The target is an Smr domain-containing protein from Choreotrichia.

Target sequence: MEIHELQRKIEQNRSKTSEFVFNSRNTEKSVNVMIDLHGLTKVEALRVTRTRLQMTQDGLTAGSINPNAGDNKNHFFKIVAGAGNHSGVRGAVLKPAVEKMLIENNYEHYANMQHGVFLVRLRK

Starting antibody Fv, with heavy (HC) and light (LC) chains each numbered sequentially: VH: DVQLQESGPSLVKPSQTLSLTCSVTGDSVAFGPWSWIRKFPGNRLEYMGYVFFRGITFYNPSLKSRISITRDTSKNQYYLDLNSVTTEDTATYYCANYYFDYWGQGTLVTVSA VL: DIVLTQSPATLSVTPGNSVSLSCRASQSIGNVLHWYQQKSHESPRLLIKYADTRESGIPSRFRGRGRGTRFRLSINSVETEDFGMYFCQQSAIGNQTFGGGTKLEIK

The two are predicted to dock like this:
């Protein structure tokens, strides 16, 4: 088997595993309140998170998504990037990349870096 | 720049499945969301649905029993399958990115016996 | 579903004059409304996003305004290349909807 064919098979298997992990951790039920980035590359994680945040904000602005805080104004969106110590190198890369993206785009957020969790505050 | 192009048959018989391909250059189909929209005779536009990252889909409820939107990341293409078509499915079909700042050229599909 | 009602259906105008196109939403959608132009044999082109923000490359004679349920697109001093169809669209939820369109034609 040539090296190119073996490399293609490895990437296909890696892609299928990544899809299964993401889909099992992210359901239609949770789409407006959280995203779990396990199984994603840095590029994937940043692009999909930005899209989810914008889609959620549009829904809040238009009134099709109800804010989840009791004041009917604030909506909290959870980002799970992973702790790093059990996620290996990928977790260590995702946490600072997500925080940089949130800062650059002026998202108000709270971070638990030990658990690799961000809580983003969106407003109606 | 992102470019999208539709391809597929221009004539489909009633009760058959309408199958279209959107070829994308300048961005990856893996991310999305990537949309299908159709324009009926009389200039009415209808949003059909999208495929998003990792195959997550949204379908217009009026089409949900008949529609499938899929992708092939190795070819950088995404697809529309619309089952059990009638003459009322005659329309120009467009592919577009999620924010609709890039559209394909459109392809007219006629459903006729 | 959110219904968008555009009026008038057809608007005849002499180049150089100004026009205003209406889009009404069946319920409040904030500012999550966008405007498109479609000329004969072309794909739609995004003009205005989020009610009032012109897309890059769109001439300043196109102006959008509105919030809630009532939105307008104004074209100051219509040029011959402006004739065609105009659509409003809301993207507030996954089931996006379009207005019925306004045809802008030469008088």
């Amino acid at each position: 088997m040539e090296i190119h064919e073996l490399q293609r098979k490895i990437e296909q298997n890696r892609s299928k595993t990544s899809e299964f992990v993401f889909n099992s951790r992210n359901t239609e039920k949770s789409v407006n309140v959280m995203i779990d980035l396990h199984g994603l590359t840095k590029v994937e994680a940043l692009r999909v998170t930005r899209t989810r945040l914008q889609m959620t904000q549009d829904g809040l602005t238009a009134g099709s998504i109800n804010p989840n805080a009791g004041d009917n104004k604030n909506h909290f969106f959870k980002i799970v990037a992973g702790a790093g110590n059990h996620s290996g190198v990928r977790g260590a890369v995702l946490k600072p990349a997500v925080e940089k993206m949130l800062i650059e785009n002026n998202y108000e957020h709270y971070a638990n870096m030990q658990h690799g969790v961000f809580l983003v505050r969106l407003r109606k | 720049d992102v470019q999208l192009q539709e391809s597929g048959p221009s004539l489909v018989k009633p009760s058959q499945t309408l199958s279209l391909t959107c070829s994308v250059t300048g961005d990856s189909v893996a991310f999305g969301p990537w949309s299908w929209i159709r324009k009926f005779p009389g200039n009415r536009l209808e949003y059909m649905g999208y495929v998003f990252f990792r195959g997550i889909t949204f379908y217009n409820p009026s089409l949900k029993s008949r529609i499938s939107i899929t992708r092939d990341t190795s070819k950088n293409q995404y697809y529309l399958d619309l089952n059990s078509v009638t003459t009322e499915d005659t329309a120009t079909y467009y592919c577009a990115n999620y924010y609709f700042d890039y559209w394909g050229q459109g392809t007219l599909v006629t459903v006729s016996a | 579903d959110i219904v968008l009602t555009q009026s008038p259906a057809t608007l005849s105008v002499t180049p150089g004059n100004s026009v205003s196109l209406s889009c009404r939403a069946s319920q409040s959608i904030g500012n999550v409304l966008h405007w498109y132009q479609q000329k004969s044999h072309e794909s739609p082109r995004l003009l205005i996003k989020y009610a009032d923000t012109r897309e890059s490359g769109i001439p300043s004679r196109f102006r959008g305004r509105g919030r809630g349920t009532r939105f307008r697109l104004s074209i100051n001093s219509v040029e011959t290349e402006d004739f065609g169809m105009y659509f409003c669209q809301q993207s507030a939820i996954g089931n996006q909807t379009f207005g019925g369109g306004t045809k802008l034609e030469i008088k």

Every structure here, and every gain, loss or tie in binding, is computed rather than measured.

## HC 31 and 53, LC 30

With glutamine in place of HC Phe31, proline in place of HC Phe53 and glutamate in place of LC Gly30, does binding tighten or loosen?

Prediction: Much looser. No reliable pose emerges. Originally, both phenylalanines pack against target Glu44, and Phe53 also covers target Phe22, Leu40 and Val48. Losing that hydrophobic cover is a plausible cause, though no mutation is tested alone.

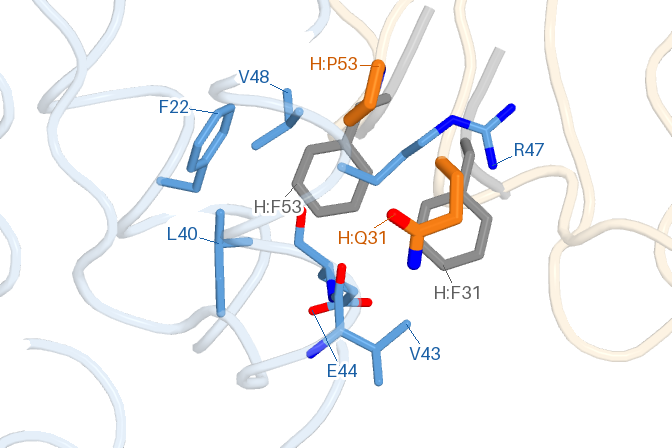
HC Gln31 and Pro53 near target Phe22, Glu44 and Arg47, with old side chains gray, new ones orange and target residues blue. Dashes in these pictures mark polar contacts in a single prediction; the text counts only contacts that most of the models share.

## HC 100

Does arginine in place of HC Phe100 make a better binder?

Prediction: Yes, better. Neither side chain holds a steady contact with the target, so the contacts don't explain the gain. This variant becomes the working design.

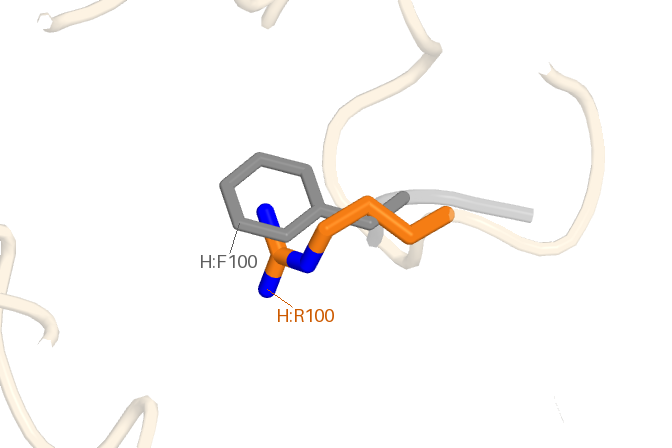
Arginine in place of HC Phe100, with no target residue close enough to draw.

## HC 32, LC 93

Do aspartate in place of HC Gly32 and glycine in place of LC Ile93 bring a gain in binding?

Prediction: Yes, a gain. Gly32 only grazes target Thr51, whereas Asp32 forms a salt bridge with target Arg47. That charge pairing may outweigh the loss of Ile93's packing on target Ile65. Both mutations carry forward.

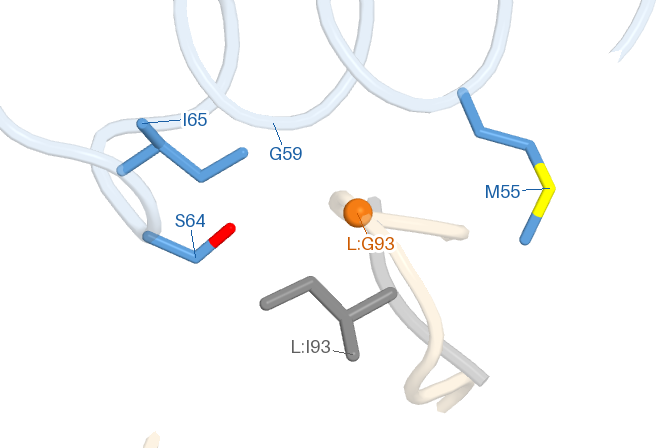
Glycine in place of LC Ile93, near target Met55, Gly59, Ser64 and Ile65.

## HC 100 again

If the binder carries glycine in place of HC Arg100, does binding strengthen?

Prediction: No, it weakens. Arg100 now sits near target Arg47, yet removing this like charge doesn't help. Glycine makes no steady contact and the pose shifts, so arginine may act indirectly, perhaps by shaping its loop.

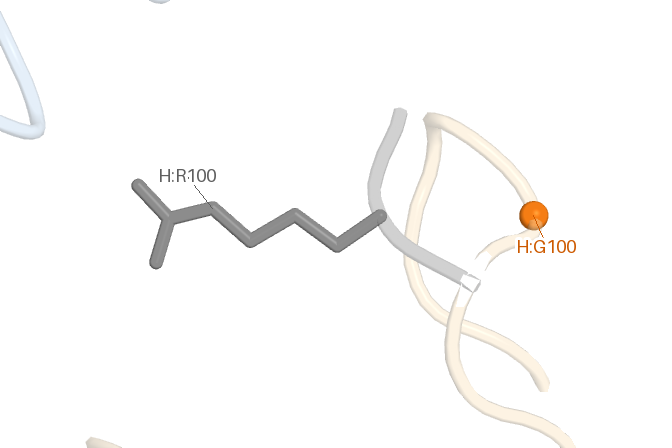
Glycine in place of HC Arg100, with no target residue within drawing range.

## HC 99, LC 32 and 92

With aspartate in place of HC Tyr99, lysine in place of LC Val32 and serine in place of LC Ala92, is binding tighter or looser?

Prediction: Looser. Tyr99 packs along target Thr51, Gln54 and Met55 and hydrogen-bonds to target Asp58 and nearby backbone. In the shifted pose, Asp99 offers just a hydrogen bond to Thr51. Lys32 loses valine's packing around target Thr61, and Ser92 loses a backbone hydrogen bond to target Ser64. Any of these could matter.

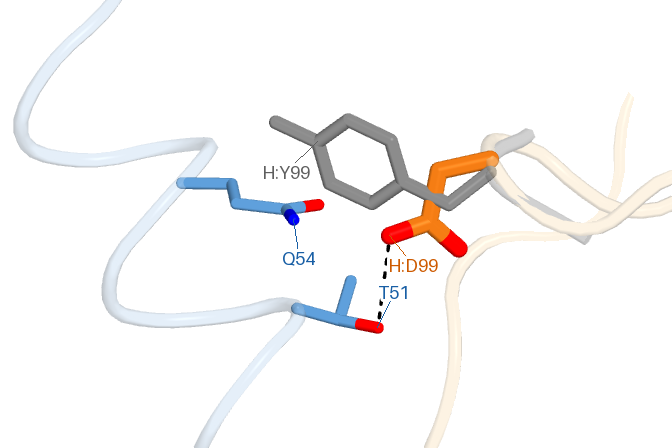
Aspartate in place of HC Tyr99, beside target Thr51 and Gln54.

## HC 54 and 98, LC 30

Is the binder better with aspartate in place of HC Arg54, leucine in place of HC Tyr98 and glutamate in place of LC Gly30?

Prediction: No, worse. Arg54 hydrogen-bonds to the backbone of target Asp36 and His38, which the short, acidic aspartate does not reproduce. Leu98 gives up tyrosine's packing on target Met55, and the pose shifts. Glu30's new packing on target Thr61 apparently cannot compensate.

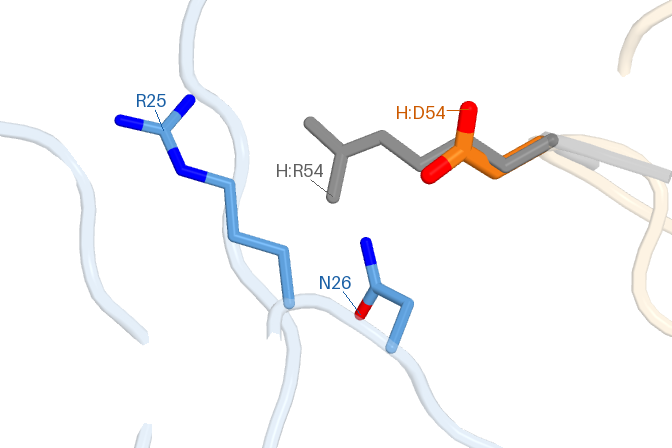
Aspartate in place of HC Arg54, near target Arg25 and Asn26.

## HC 54, LC 29

Do isoleucine in place of HC Arg54 and valine in place of LC Ile29 count as a gain in binding?

Prediction: No, a loss. Ile54 packs on target Phe22, Asn23, Asn26 and Thr27, but its side chain cannot replace arginine's hydrogen bonds. The smaller Val29 loosens contact with target Ala62. Both Arg54 replacements suggest a need for a hydrogen-bond donor, though neither comes alone.

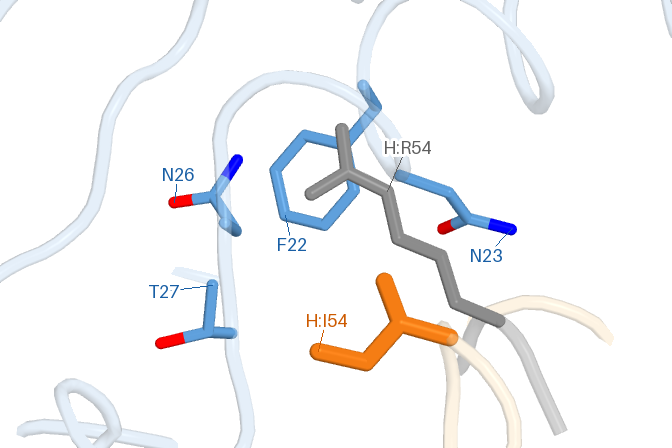
Isoleucine in place of HC Arg54, against target Phe22, Asn23, Asn26 and Thr27.

## HC 27 and 31, LC 30

Would glutamate in place of HC Asp27, alanine in place of HC Phe31 and histidine in place of LC Gly30 strengthen binding?

Prediction: No, it weakens sharply, leaving no dependable pose. In the working design, Asp27 forms a salt bridge with target Arg47, and Phe31 packs on target Glu44, Arg47 and Val48. Glutamate preserves the charge while alanine removes the ring, making position 31 the likelier culprit.

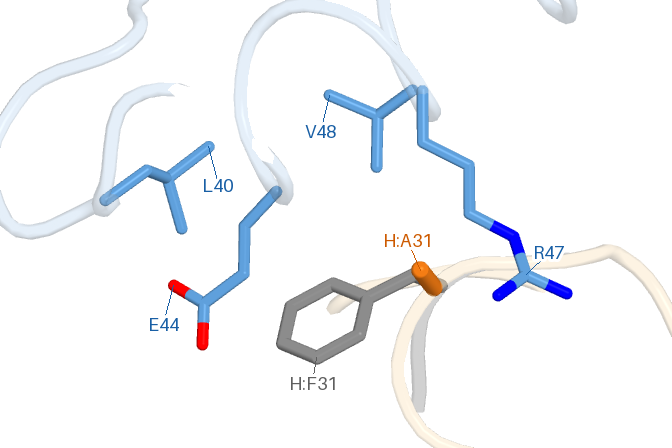
Alanine in place of HC Phe31, overlaid on the earlier pose near target Leu40, Glu44, Arg47 and Val48.

## HC 33 and 53

With lysine in place of HC Pro33 and tryptophan in place of HC Phe53, is the fit tighter or looser?

Prediction: Looser. Like proline, Lys33 packs on target Thr51 and Met55. The binder adopts a different pose, with Trp53 against target Phe22 and its neighbors, whereas Phe53 rests on target Ile35 and Val48. Trp53 even hydrogen-bonds to target Asn23, so these contacts don't readily explain the loss.

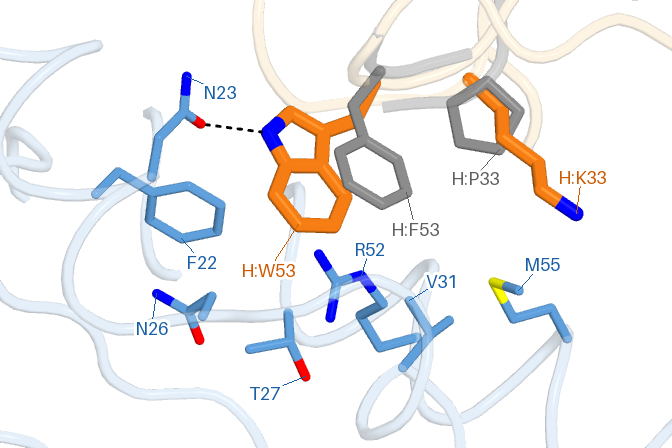
HC Lys33 and Trp53, with target Phe22, Asn23, Val31 and Met55.

## HC 52, LC 27 and 28

Do leucine in place of HC Phe52, methionine in place of LC Gln27 and phenylalanine in place of LC Ser28 make a better binder?

Prediction: No, comparable. Leu52 sheds most of the ring's packing on target Val48, Thr51 and Arg52. Met27 loses a hydrogen bond to the backbone of target Ala62, and Phe28 stays peripheral. As the pose shifts, HC Phe31 picks up target Glu19, Phe22 and Leu40, possibly offsetting the losses. The working design is unchanged.

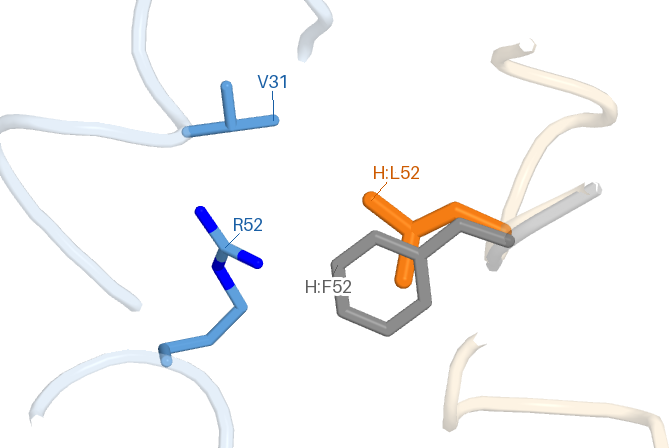
Leucine in place of HC Phe52, near target Val31 and Arg52.

## HC 99, LC 29 and 94

Is binding gained with tryptophan in place of HC Tyr99, threonine in place of LC Ile29 and methionine in place of LC Gly94?

Prediction: Yes, it is gained. In a shifted pose, Trp99 trades tyrosine's hydrogen bonds for one to target Thr51 and packs on target Arg50, Thr51 and Gln54. Its broad ring plausibly suits this helical surface. Thr29 loses packing on target Ala62, and Met94 has no steady contact. Credit can't be separated, and all three join the working design.

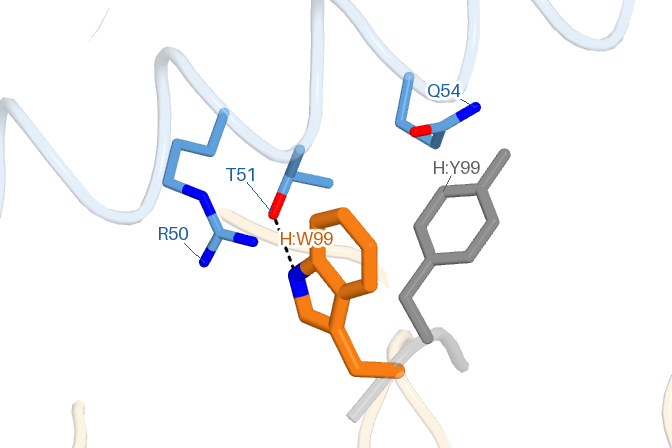
Tryptophan in place of HC Tyr99, against target Arg50, Thr51 and Gln54.

## HC 53 and 99, LC 50

If the binder carries tyrosine in place of HC Phe53, serine in place of HC Trp99 and threonine in place of LC Tyr50, does binding strengthen?

Prediction: No, it weakens. Tyr53 keeps much of phenylalanine's packing and hydrogen-bonds to the backbone of target Thr27. However, Ser99 only brushes target Gln54, and Thr50 loses tyrosine's packing and hydrogen bonds with target Gln54 and Asp58. The small side chains probably fall short of the helix.

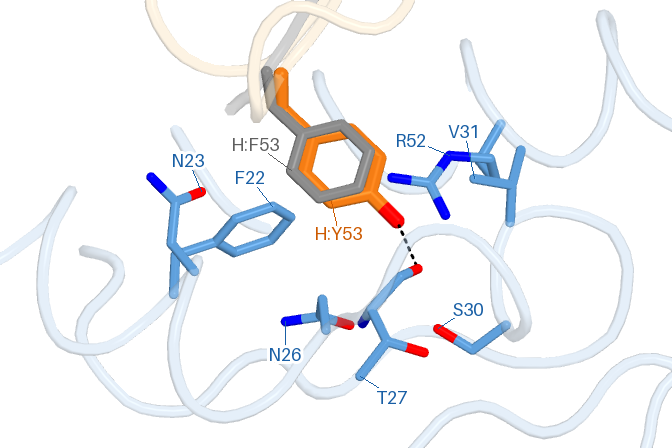
Tyrosine in place of HC Phe53, near target Phe22, Asn26, Thr27 and Val31.

## HC 32

Does serine in place of HC Asp32 tighten or loosen binding?

Prediction: It loosens it. Asp32 now packs on target Val48 and Thr51 and hydrogen-bonds to the latter, while serine hardly reaches Thr51. HC Trp99 also loses contact with target Arg50. This lone mutation shows that aspartate contributes, probably through its reach and hydrogen bonding.

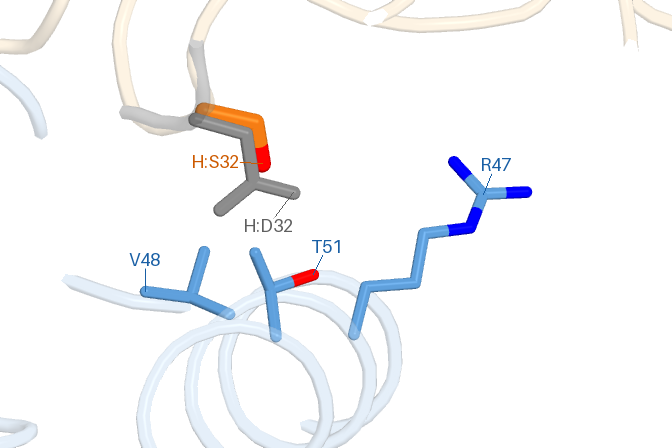
Serine in place of HC Asp32, near target Arg47, Val48 and Thr51.

## HC 31, 32 and 52

Is the binder better with tyrosine in place of HC Phe31, asparagine in place of HC Asp32 and tryptophan in place of HC Phe52?

Prediction: No, far worse. The pose shifts, and Tyr31 loses phenylalanine's contacts with target Glu19, Phe22, Leu40 and Val48, perhaps because its hydroxyl suits that largely hydrophobic patch poorly. Asn32 loses the hydrogen bond to target Thr51. Trp52 still packs on target Arg52 and Met55, but its own effect is unknown.

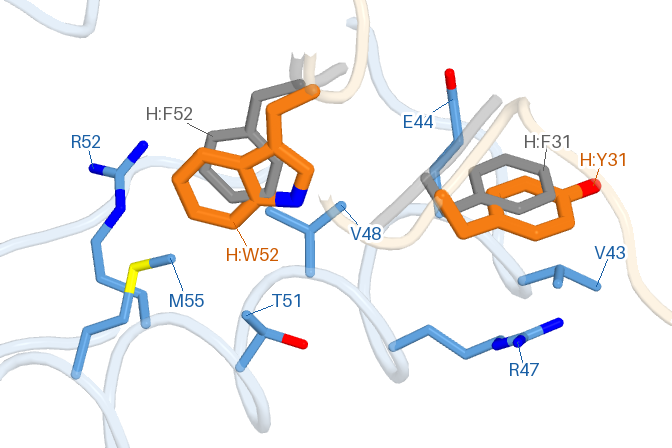
HC Tyr31 and Trp52, with target Glu44, Arg47, Arg52 and Met55.

## HC 26, LC 30

Do arginine in place of HC Gly26 and tyrosine in place of LC Gly30 bring a gain in binding?

Prediction: No, binding is about unchanged. Position 26 hydrogen-bonds to target Arg47 through its backbone, which arginine preserves. Tyr30 adds packing on target Thr61 and Ala62, but LC Val32 loses its own on target Asp58 and Thr61, possibly an even trade. Neither mutation is kept.

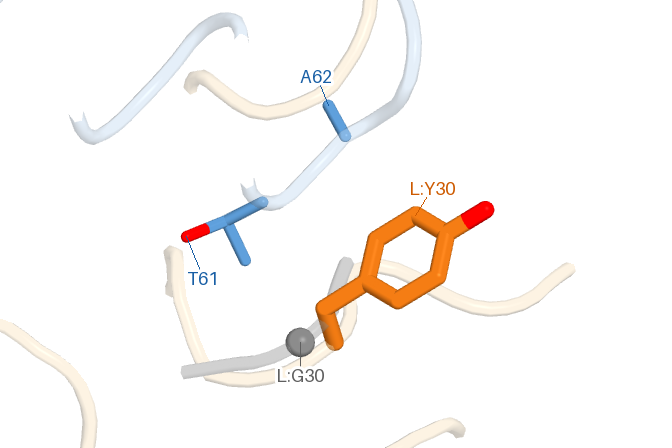
Tyrosine in place of LC Gly30, beside target Thr61 and Ala62.

## HC 33, LC 91 and 92

Would tyrosine in place of HC Pro33, arginine in place of LC Ser91 and proline in place of LC Ala92 strengthen binding?

Prediction: No, it weakens greatly. Tyr33 keeps proline's contact with target Met55 and adds target Thr51. Arg91, like serine, only skims target Asp58, and Pro92 gains a backbone hydrogen bond to target Ser64. The damage may lie elsewhere: as the pose shifts, HC Phe31 leaves target Phe22 and HC Asp27 loses packing on target Arg47.

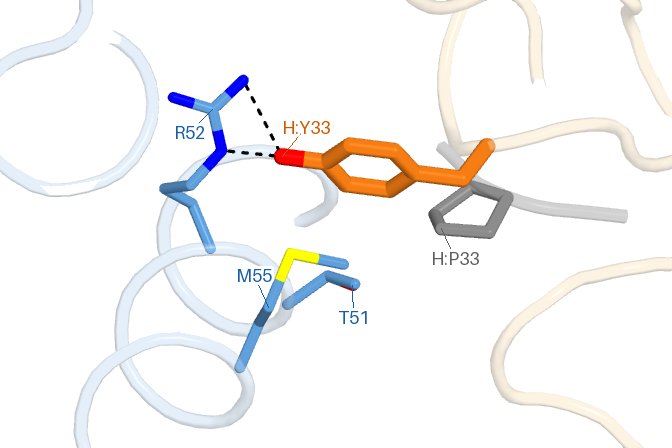
Tyrosine in place of HC Pro33, near target Thr51, Arg52 and Met55.

## What the predictions favor

The best design carries the mutations to HC Asp32, Trp99 and Arg100 and LC Thr29, Gly93 and Met94. It has a confidently modelled interface and is predicted to bind far better than the start.

Final sequence: VH: DVQLQESGPSLVKPSQTLSLTCSVTGDSVAFDPWSWIRKFPGNRLEYMGYVFFRGITFYNPSLKSRISITRDTSKNQYYLDLNSVTTEDTATYYCANYWRDYWGQGTLVTVSA VL: DIVLTQSPATLSVTPGNSVSLSCRASQSTGNVLHWYQQKSHESPRLLIKYADTRESGIPSRFRGRGRGTRFRLSINSVETEDFGMYFCQQSAGMNQTFGGGTKLEIK

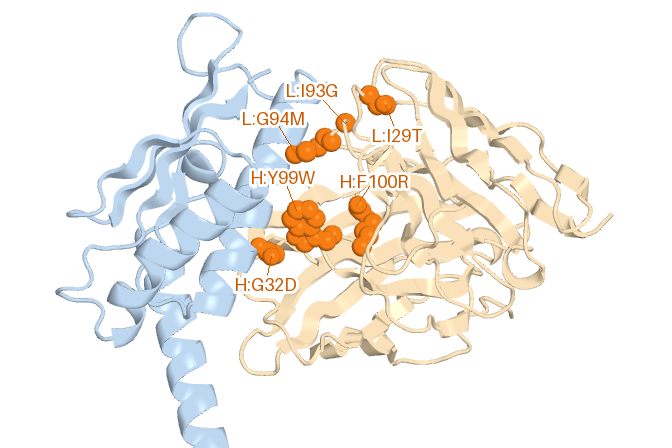
The final complex, with the target pale blue, the binder pale orange and mutated side chains as orange spheres.

The predictions favor an interface carried mainly by HC aromatic rings: Phe31 over target Phe22, Leu40 and Val48, Phe53 near target Phe22 and Val31, and Tyr98 and Trp99 around target Thr51. LC Tyr50 adds packing and hydrogen bonds at target Gln54 and Asp58. HC Phe52 appears more negotiable.

Around these, the models favor matched polar partners: HC Asp27 for target Arg47, HC Asp32 for target Thr51, HC Arg54 for the backbone of target Asn23, and HC Arg71 for target Glu19. HC Arg100 is also preferred, for reasons the contacts leave open.

Avoid shrinking HC Asp32 or replacing HC Arg100 with glycine. Although the evidence comes from combined mutations, the predictions also argue against replacing HC Phe31, Pro33, Phe53 or Arg54, and against small side chains at HC 99.